# Mutating a nanobody against a Rhodococcus DUF3263 protein

The target was a DUF3263 domain-containing protein from an unclassified Rhodococcus.

Target sequence: MRTTPHSRETFDLVNFAAKWHPYGGASAEEIMVTFGLTPELYELRLGHALDFYRSEQLHLSQELHRNMRSFCWKRVERRERGCTRTATP

Starting nanobody, numbered sequentially along the chain: QVQLQESGGGLVQPGGSLRLSCAASGSISSLDSVGWYRQAPGKQREPVAISGSGGTTEYAEPVKGRFTISRDNAQNKVYLQMNSLKPEDTAVYYCWLIPSSKSSESWGQGTQVTVSS

Backbone model:
């Protein structure tokens, strides 16, 4: 199967996230050392990757995929609510 | 404070074409990732196309070969060229983007695309 550059980066992010998922997710330090990303950008890229591909394509069980997706987007939502300058919902 | 405004939706016959545009305003110096999602009536929002930070692109299987994502970094615009449209492409289309300098993403309000005889 041919892998595009975007797909390769995506699979690396997902594999890394799966590795750390049992421990409550990877730390900011581990994310930075591995990918050179802030936790915020990492979670946004990861969330879109988990939305974009099926469990079979990511080599994840359907349960793990669903749990990782939910965990990722909940952290993104919580962070965005906490970061607004002038208003909260 | 990045704000997105979509345009270019409308009613088109099967086999037709539309070009969606997404204009970003606010303080943006560069873009990390941009993409399009769509949501058909009674269905969950689904991804359509993504353009990554390195300029690579990926498309959902139902639209491969028919849709093309592109961006104009000078004007902070994102486009979705939609060719060979089918009734199943009927949905509200949303753009999203992540500025390189931000820790959050922005979403547009959506533009309706209707493909019907």
């Amino acid at each position: 199967m041919r892998t595009t550059p975007h797909s390769r980066e995506t699979f690396d992010l997902v594999n890394f996230a799966a590795k750390w998922h049992p421990y409550g997710g990877a730390s900011a330090e581990e994310i930075m050392v591995t990918f050179g990303l802030t936790p915020e950008l990492y979670e946004l890229r990861l969330g879109h990757a988990l939305d974009f591909y099926r469990s079979e394509q990511l080599h994840l069980s359907q349960e793990l995929h669903r749990n990782m997706r939910s965990f990722c987007w909940k952290r993104v939502e919580r962070r965005e609510r906490g970061c607004t300058r002038t208003a909260t919902p | 404070q990045v704000q997105l405004q979509e345009s270019g939706g409308g009613l088109v016959q099967p086999g037709g074409s539309l070009r969606l545009s997404c204009a970003a305003s606010g303080s943006i110096s560069s873009l990390d990732s941009v993409g399009w999602y769509r949501q058909a009536p009674g269905k969950q929002r689904e991804p359509v196309a993504i353009s990554g930070s390195g300029g690579t692109t990926e498309y959902a299987e139902p639209v491969k070969g028919r849709f093309t994502i592109s961006r104009d970094n000078a004007q902070n615009k994102v486009y979705l060229q939609m060719n060979s449209l089918k009734p199943e492409d009927t949905a509200v289309y949303y753009c999203w983007l992540i500025p390189s300098s931000k820790s959050s993403e922005s979403w547009g309000q959506g533009t309706q695309v209707t493909v019907s005889s």

All structures and outcomes here were predicted rather than measured, and real binding may differ.

Mutant 1. In the computational screen, T56S, E58L and S103N together were predicted to weaken binding. In the binder's CDR2 loop, Leu58 added packing against target Tyr53 but could not keep glutamate's hydrogen bond to target Thr4, while Ser56 stayed against target His6. In CDR3, Asn103 gained a hydrogen bond to target Thr38. No single mutation could be blamed, and the starting nanobody remained the working design.

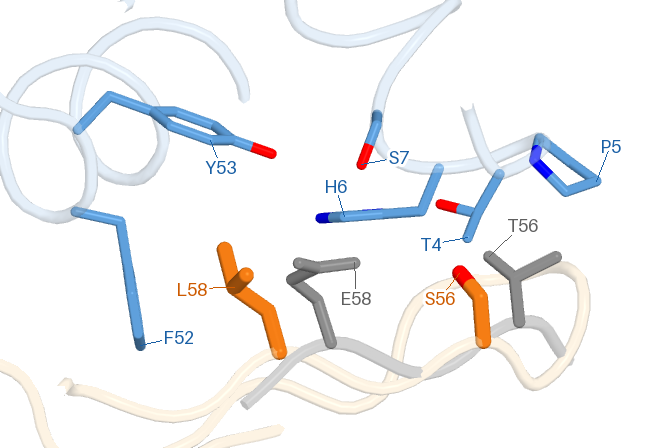
E58L and T56S near target Thr4, His6, Phe52 and Tyr53, with old side chains gray, new ones orange and target residues blue. The close-ups each come from a single predicted structure, whose polar contacts are dashed; a bond that most other predictions lack is treated as absent in the text.

Mutant 2. Introduced into the working design, Y59R and E105Q produced a predicted gain in binding. Binder Arg59 only grazed target Phe52, as tyrosine had. In CDR3, Gln105 kept glutamate's packing against target Leu44 and Trp73 and its hydrogen bond to target His48. The contacts did not explain the gain, although both mutations made the binder's charge more positive. Both were carried forward.

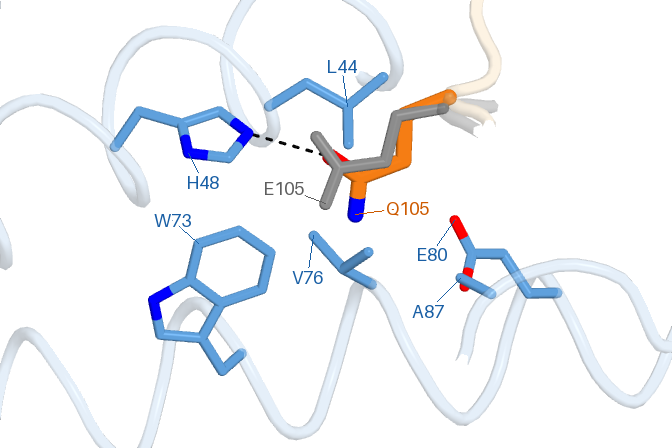
E105Q among target Leu44, His48, Trp73 and Glu80.

Mutant 3. Swapped into the working design, G52H and R59I did not appreciably alter modelled binding. In CDR2, His52 turned a glancing contact with target His6 into packing and a hydrogen bond, and binder Glu58 gained a hydrogen bond to target Tyr53. Binder Ile59 remained peripheral. The added contacts brought no net benefit, and neither mutation was kept.

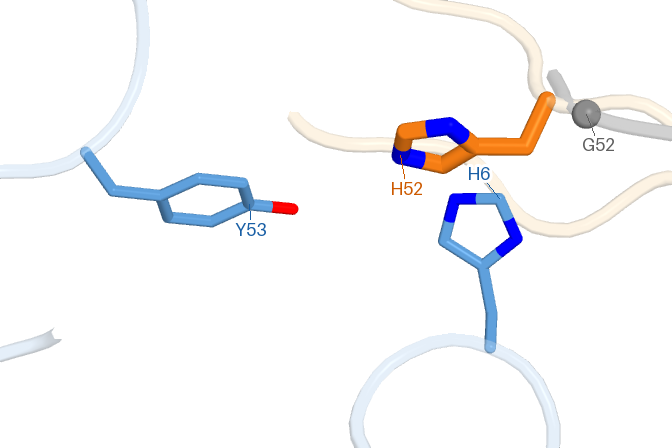
G52H with target His6 and Tyr53.

Mutant 4. With the working design as the baseline, D32M, E58F and W96L sharply lowered predicted affinity. The model could not place the binder reliably, so only the old contacts offered clues. Asp32 in CDR1 had formed a salt bridge with target Arg45, which neutral methionine cannot do. Binder Trp96 had rested against target His48, and binder Glu58 against target Phe52 and Tyr53. The set was discarded.

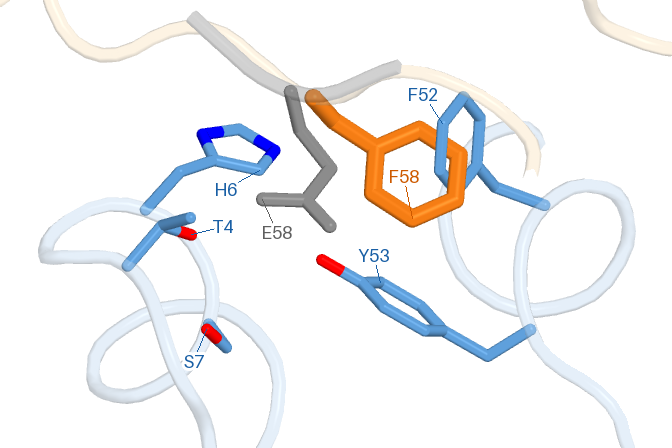
E58F overlaid on the earlier pose, near target His6, Phe52 and Tyr53.

Mutant 5. The screen predicted that L31I, V34A and G52L would strengthen binding. CDR1 positions 31 and 34 made no consistent target contact before or after, and binder position 52 merely went from brushing target His6 to brushing target Ser7 and Thr10. An effect on loop shape was possible, but the contacts gave no clear reason. All three joined the working design.

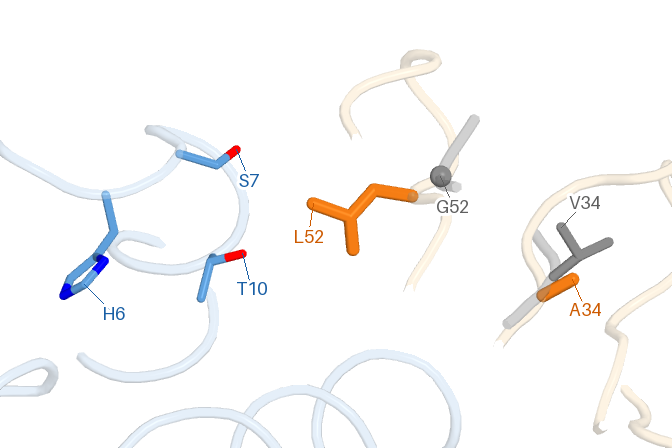
G52L and V34A with target His6, Ser7 and Thr10.

Mutant 6. Introducing D32F, L52I and W96R produced a large loss in predicted binding, with no dependable model of the complex. Binder Phe32 lacked the charge to pair with target Arg45, and binder Arg96 put a positive charge where an aromatic ring had met target His48. Both looked more disruptive than L52I, but none was tested alone, and none was kept.

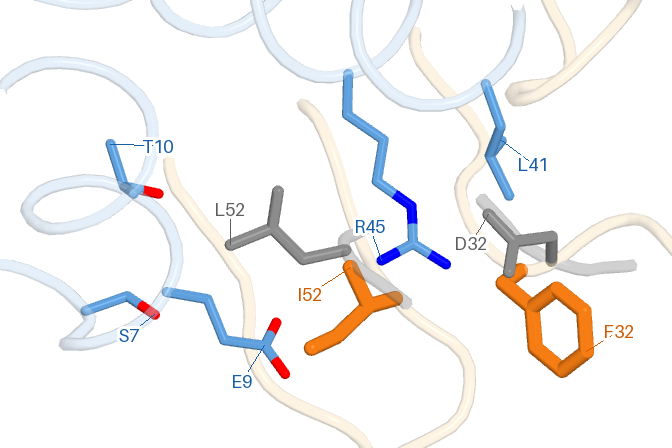
D32F and L52I overlaid on the earlier pose, near target Glu9, Thr10, Leu41 and Arg45.

Mutant 7. Swapping in R59Y and Q105L severely impaired modelled binding and left the binder's placement uncertain. Binder Gln105 had hydrogen-bonded to target His48 and Glu80, which a leucine side chain cannot do. Because R59Y only restored the starting residue at a peripheral site, Q105L seemed the likelier cause. The working design stood.

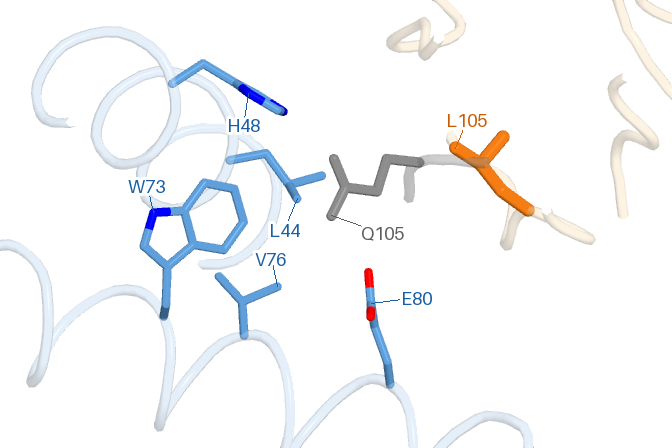
Q105L overlaid on the earlier pose, among target Leu44, His48, Trp73 and Glu80.

Mutant 8. Relative to the working design, R59P and S103K kept predicted affinity near baseline. Binder Lys103 lost serine's hydrogen bond to target Thr38 and only skimmed target Glu40, despite their opposite charges. Binder Ile98 also lost contact with target Leu41. On either side of Pro59, binder Glu58 gained a hydrogen bond to target Tyr53 and binder Ala60 met target Phe52, perhaps offsetting those losses. Neither mutation was retained.

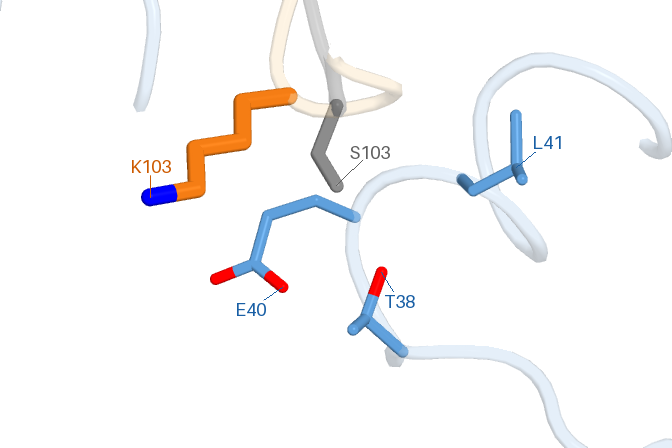
S103K beside target Thr38, Glu40 and Leu41.

Mutant 9. In the screen, S53T and G54S were predicted to leave binding about the same. In CDR2, Thr53 preserved the hydrogen bond to target Arg45 and added packing against it, while Ser54 made a backbone hydrogen bond to target Glu9 where glycine had no stable contact. Binder Glu58 also engaged target His6. The contacts did not reveal why no gain followed, and the pair was set aside.

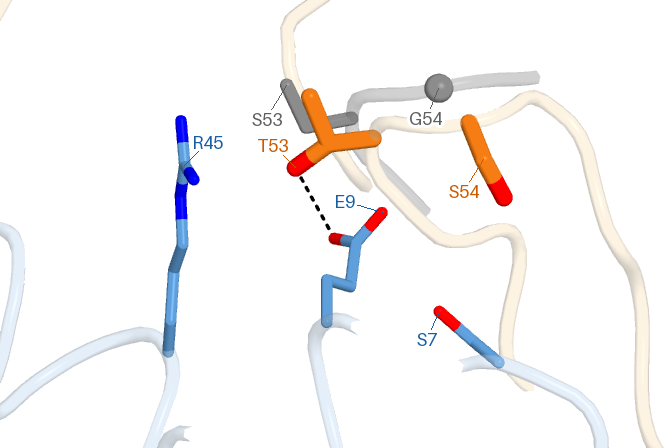
S53T and G54S with target Ser7, Glu9 and Arg45.

Mutant 10. Introduced into the working design, S104L and Q105W produced a large predicted loss in binding. Binder Trp105 lay against target Leu44, His48, Trp73 and Val76, but lacked glutamine's hydrogen bond to His48. Binder Leu104 brought a nonpolar side chain against charged target Glu80. Binder Tyr37, Ile98 and Ser103 each gave up a contact, suggesting that the extra bulk disturbed the surrounding fit. Both mutations were dropped.

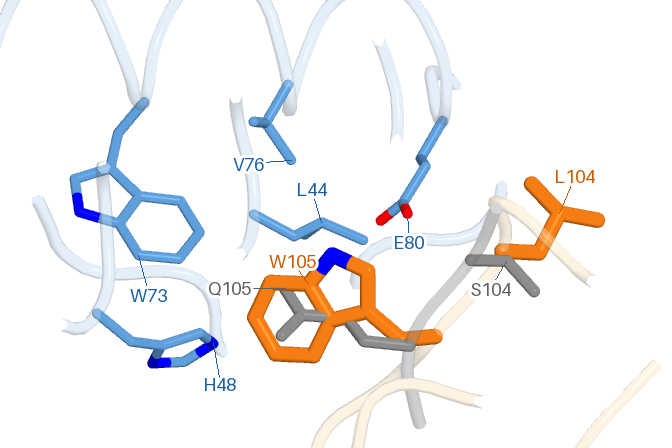
Q105W and S104L among target Leu44, His48, Trp73, Val76 and Glu80.

Mutant 11. Swapped into the working design, G54S and E58L boosted predicted binding. Binder Ser54 made backbone and side-chain hydrogen bonds to target Glu9, and nonpolar binder Leu58 reached the ring of target Tyr53 as well as Phe52. Nearby, binder Leu52 settled against target Glu9 and Thr10, and binder Ser53 also bonded to Glu9. Each mutation had appeared earlier in a set that brought no gain, so their value probably depended on context. Both were carried forward.

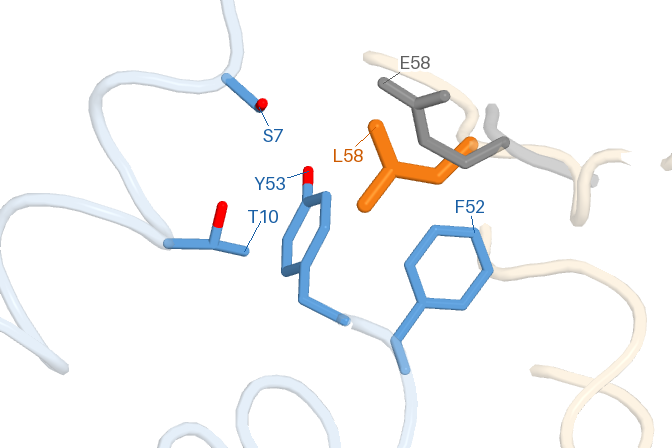
E58L with target Ser7, Thr10, Phe52 and Tyr53.

Mutant 12. With the updated working design as the baseline, S54N, W96F and Q105H greatly lowered expected affinity. Binder Asn54 lost serine's bonds to target Glu9, and binder Leu52 and Ser53 let go of that residue too. Binder Phe96 still touched target His48, but binder His105 hydrogen-bonded to target Glu80 instead of His48. Disruption in either loop could have contributed, and the set was discarded.

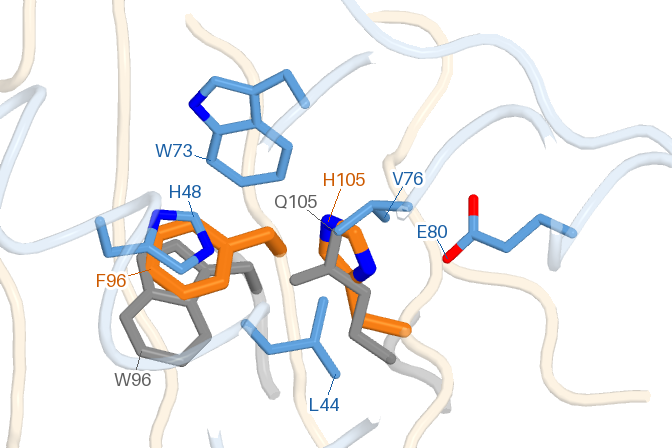
Q105H and W96F near target Leu44, His48, Trp73 and Glu80.

Mutant 13. In the screen, S53D and L58F were predicted to weaken binding greatly, and no trustworthy complex emerged. Binder Ser53 had bonded to both target Glu9 and Arg45; aspartate might suit the arginine but would probably repel the glutamate. Binder Phe58 may also have been too bulky beside target Phe52 and Tyr53. Neither was kept.

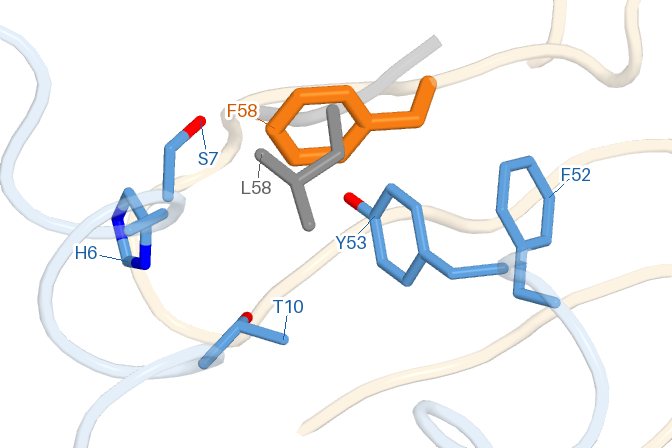
L58F near target His6, Thr10, Phe52 and Tyr53.

Mutant 14. Introducing W96L and I98N produced a large loss in computed binding, with the binder's position unresolved. In CDR3, Trp96 had offered a broad ring to target His48, and Ile98 had covered target Leu41 and Leu44. A smaller side chain at the first site and a polar one at the second plausibly undermined that packing. The working design was unchanged.

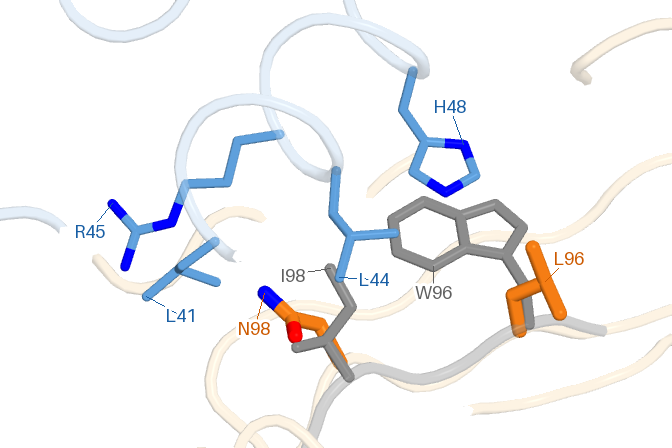
I98N and W96L overlaid on the earlier pose, near target Leu41, Leu44, Arg45 and His48.

Mutant 15. Swapping in L52S and S103P strongly impaired predicted binding. Binder Ser52 met target His6 rather than Glu9 and Thr10, and binder Ser53 and Ser54 each lost a hydrogen bond to Glu9, suggesting that leucine had helped seat the loop. Binder Pro103 touched target Glu40 and Leu41 but lost serine's hydrogen bond to target Thr38. Both mutations were dropped.

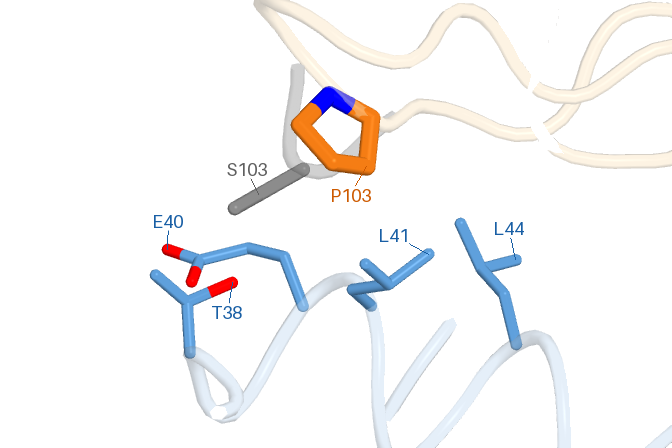
S103P beside target Thr38, Glu40, Leu41 and Leu44.

Mutant 16. Relative to the working design, S54Y and L58W steeply lowered predicted affinity, and the model found no convincing arrangement. Large rings replaced the binder serine bonded to target Glu9 and the binder leucine lying against target Phe52 and Tyr53. Crowding was a reasonable guess, and the pair was not retained.

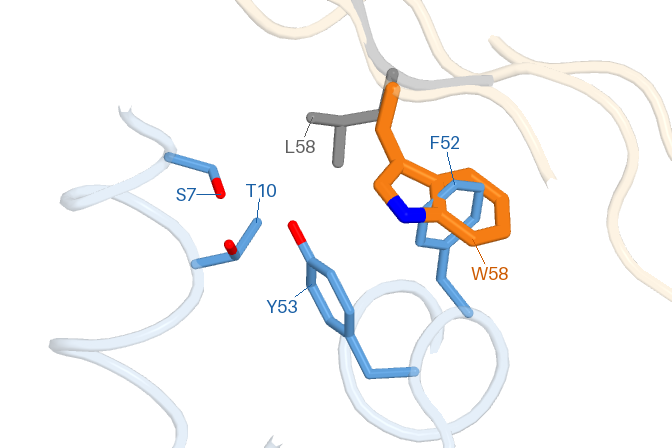
L58W overlaid on the earlier pose, near target Ser7, Thr10, Phe52 and Tyr53.

Mutant 17. The screen predicted that D32Y, S53K and S54K would weaken binding severely, and it gave no reliable complex. The lysines might have paired with target Glu9, but they replaced small residues already bonded to it. Binder Lys53 may also have repelled target Arg45, whose salt-bridge partner was removed by D32Y. The set was discarded.

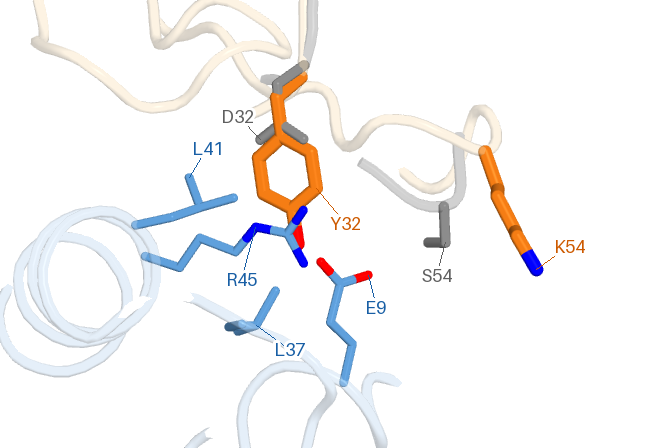
D32Y and S54K overlaid on the earlier pose, near target Glu9, Leu41 and Arg45.

Mutant 18. Introduced into the working design, I50Y and I98L produced a large predicted loss in binding. In CDR2, Tyr50 kept isoleucine's contacts with target His48 and Phe52, but binder Leu52 and Ser53 lost their hold on target Glu9, perhaps because the larger ring displaced the loop. Binder Leu98 still reached target Leu44 but no longer Leu41. Neither mutation was kept.

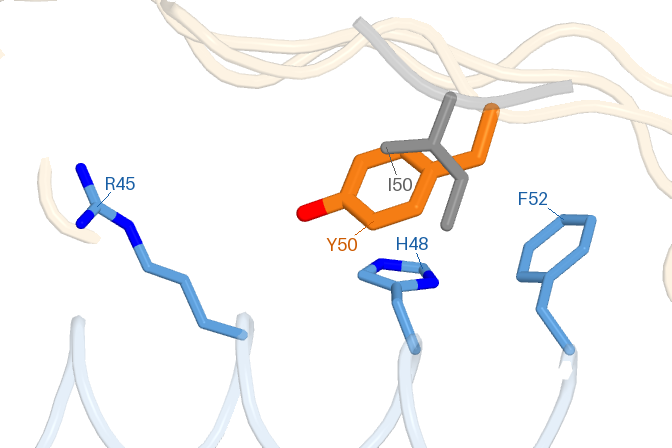
I50Y with target Arg45, His48 and Phe52.

The best design overall was mutant 11, which carried L31I, V34A, G52L, G54S, E58L, Y59R and E105Q. It was predicted to bind far better than the starting nanobody, and its interface was modelled with confidence.

Final sequence: QVQLQESGGGLVQPGGSLRLSCAASGSISSIDSAGWYRQAPGKQREPVAISLSSGTTLRAEPVKGRFTISRDNAQNKVYLQMNSLKPEDTAVYYCWLIPSSKSSQSWGQGTQVTVSS

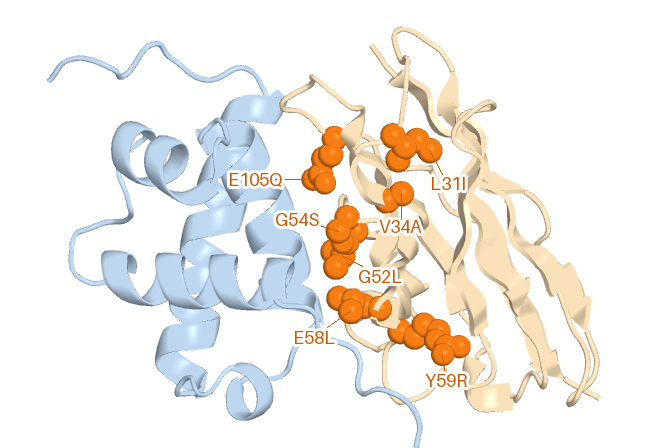
The whole final complex, with the target pale blue, the binder pale orange and side chains that differ from the start as orange spheres.

The predictions favored a binder that surrounded target His48. Binder Tyr37, Ile50, Trp96 and Trp107 packed around it, while Tyr37 and Gln105 supplied hydrogen bonds. The framework residues Tyr37, Pro47 and Trp107, which between them also covered target Asp51 and Phe52, were never varied. Mid-sized nonpolar side chains suited the nearby surfaces, with binder Ile98 on target Leu41 and Leu44, and binder Leu58 on target Phe52 and Tyr53.

At the polar sites, the favored binder paired acidic Asp32 with target Arg45 and offered the small hydroxyl side chains of Ser53 and Ser54 to target Glu9, with its Leu52 packed alongside. Binder Ser103 bonded to target Thr38, though lysine was tolerated there, and binder position 59 accepted varied residues.

The predictions argued against removing the charge at binder position 32, placing bulky or charged residues at 53 and 54, adding aromatic rings at 50 or 58, replacing Trp96 or Ile98, or giving up the hydrogen bond from position 105 to target His48. Because every mutant combined mutations, each of these preferences remained an inference.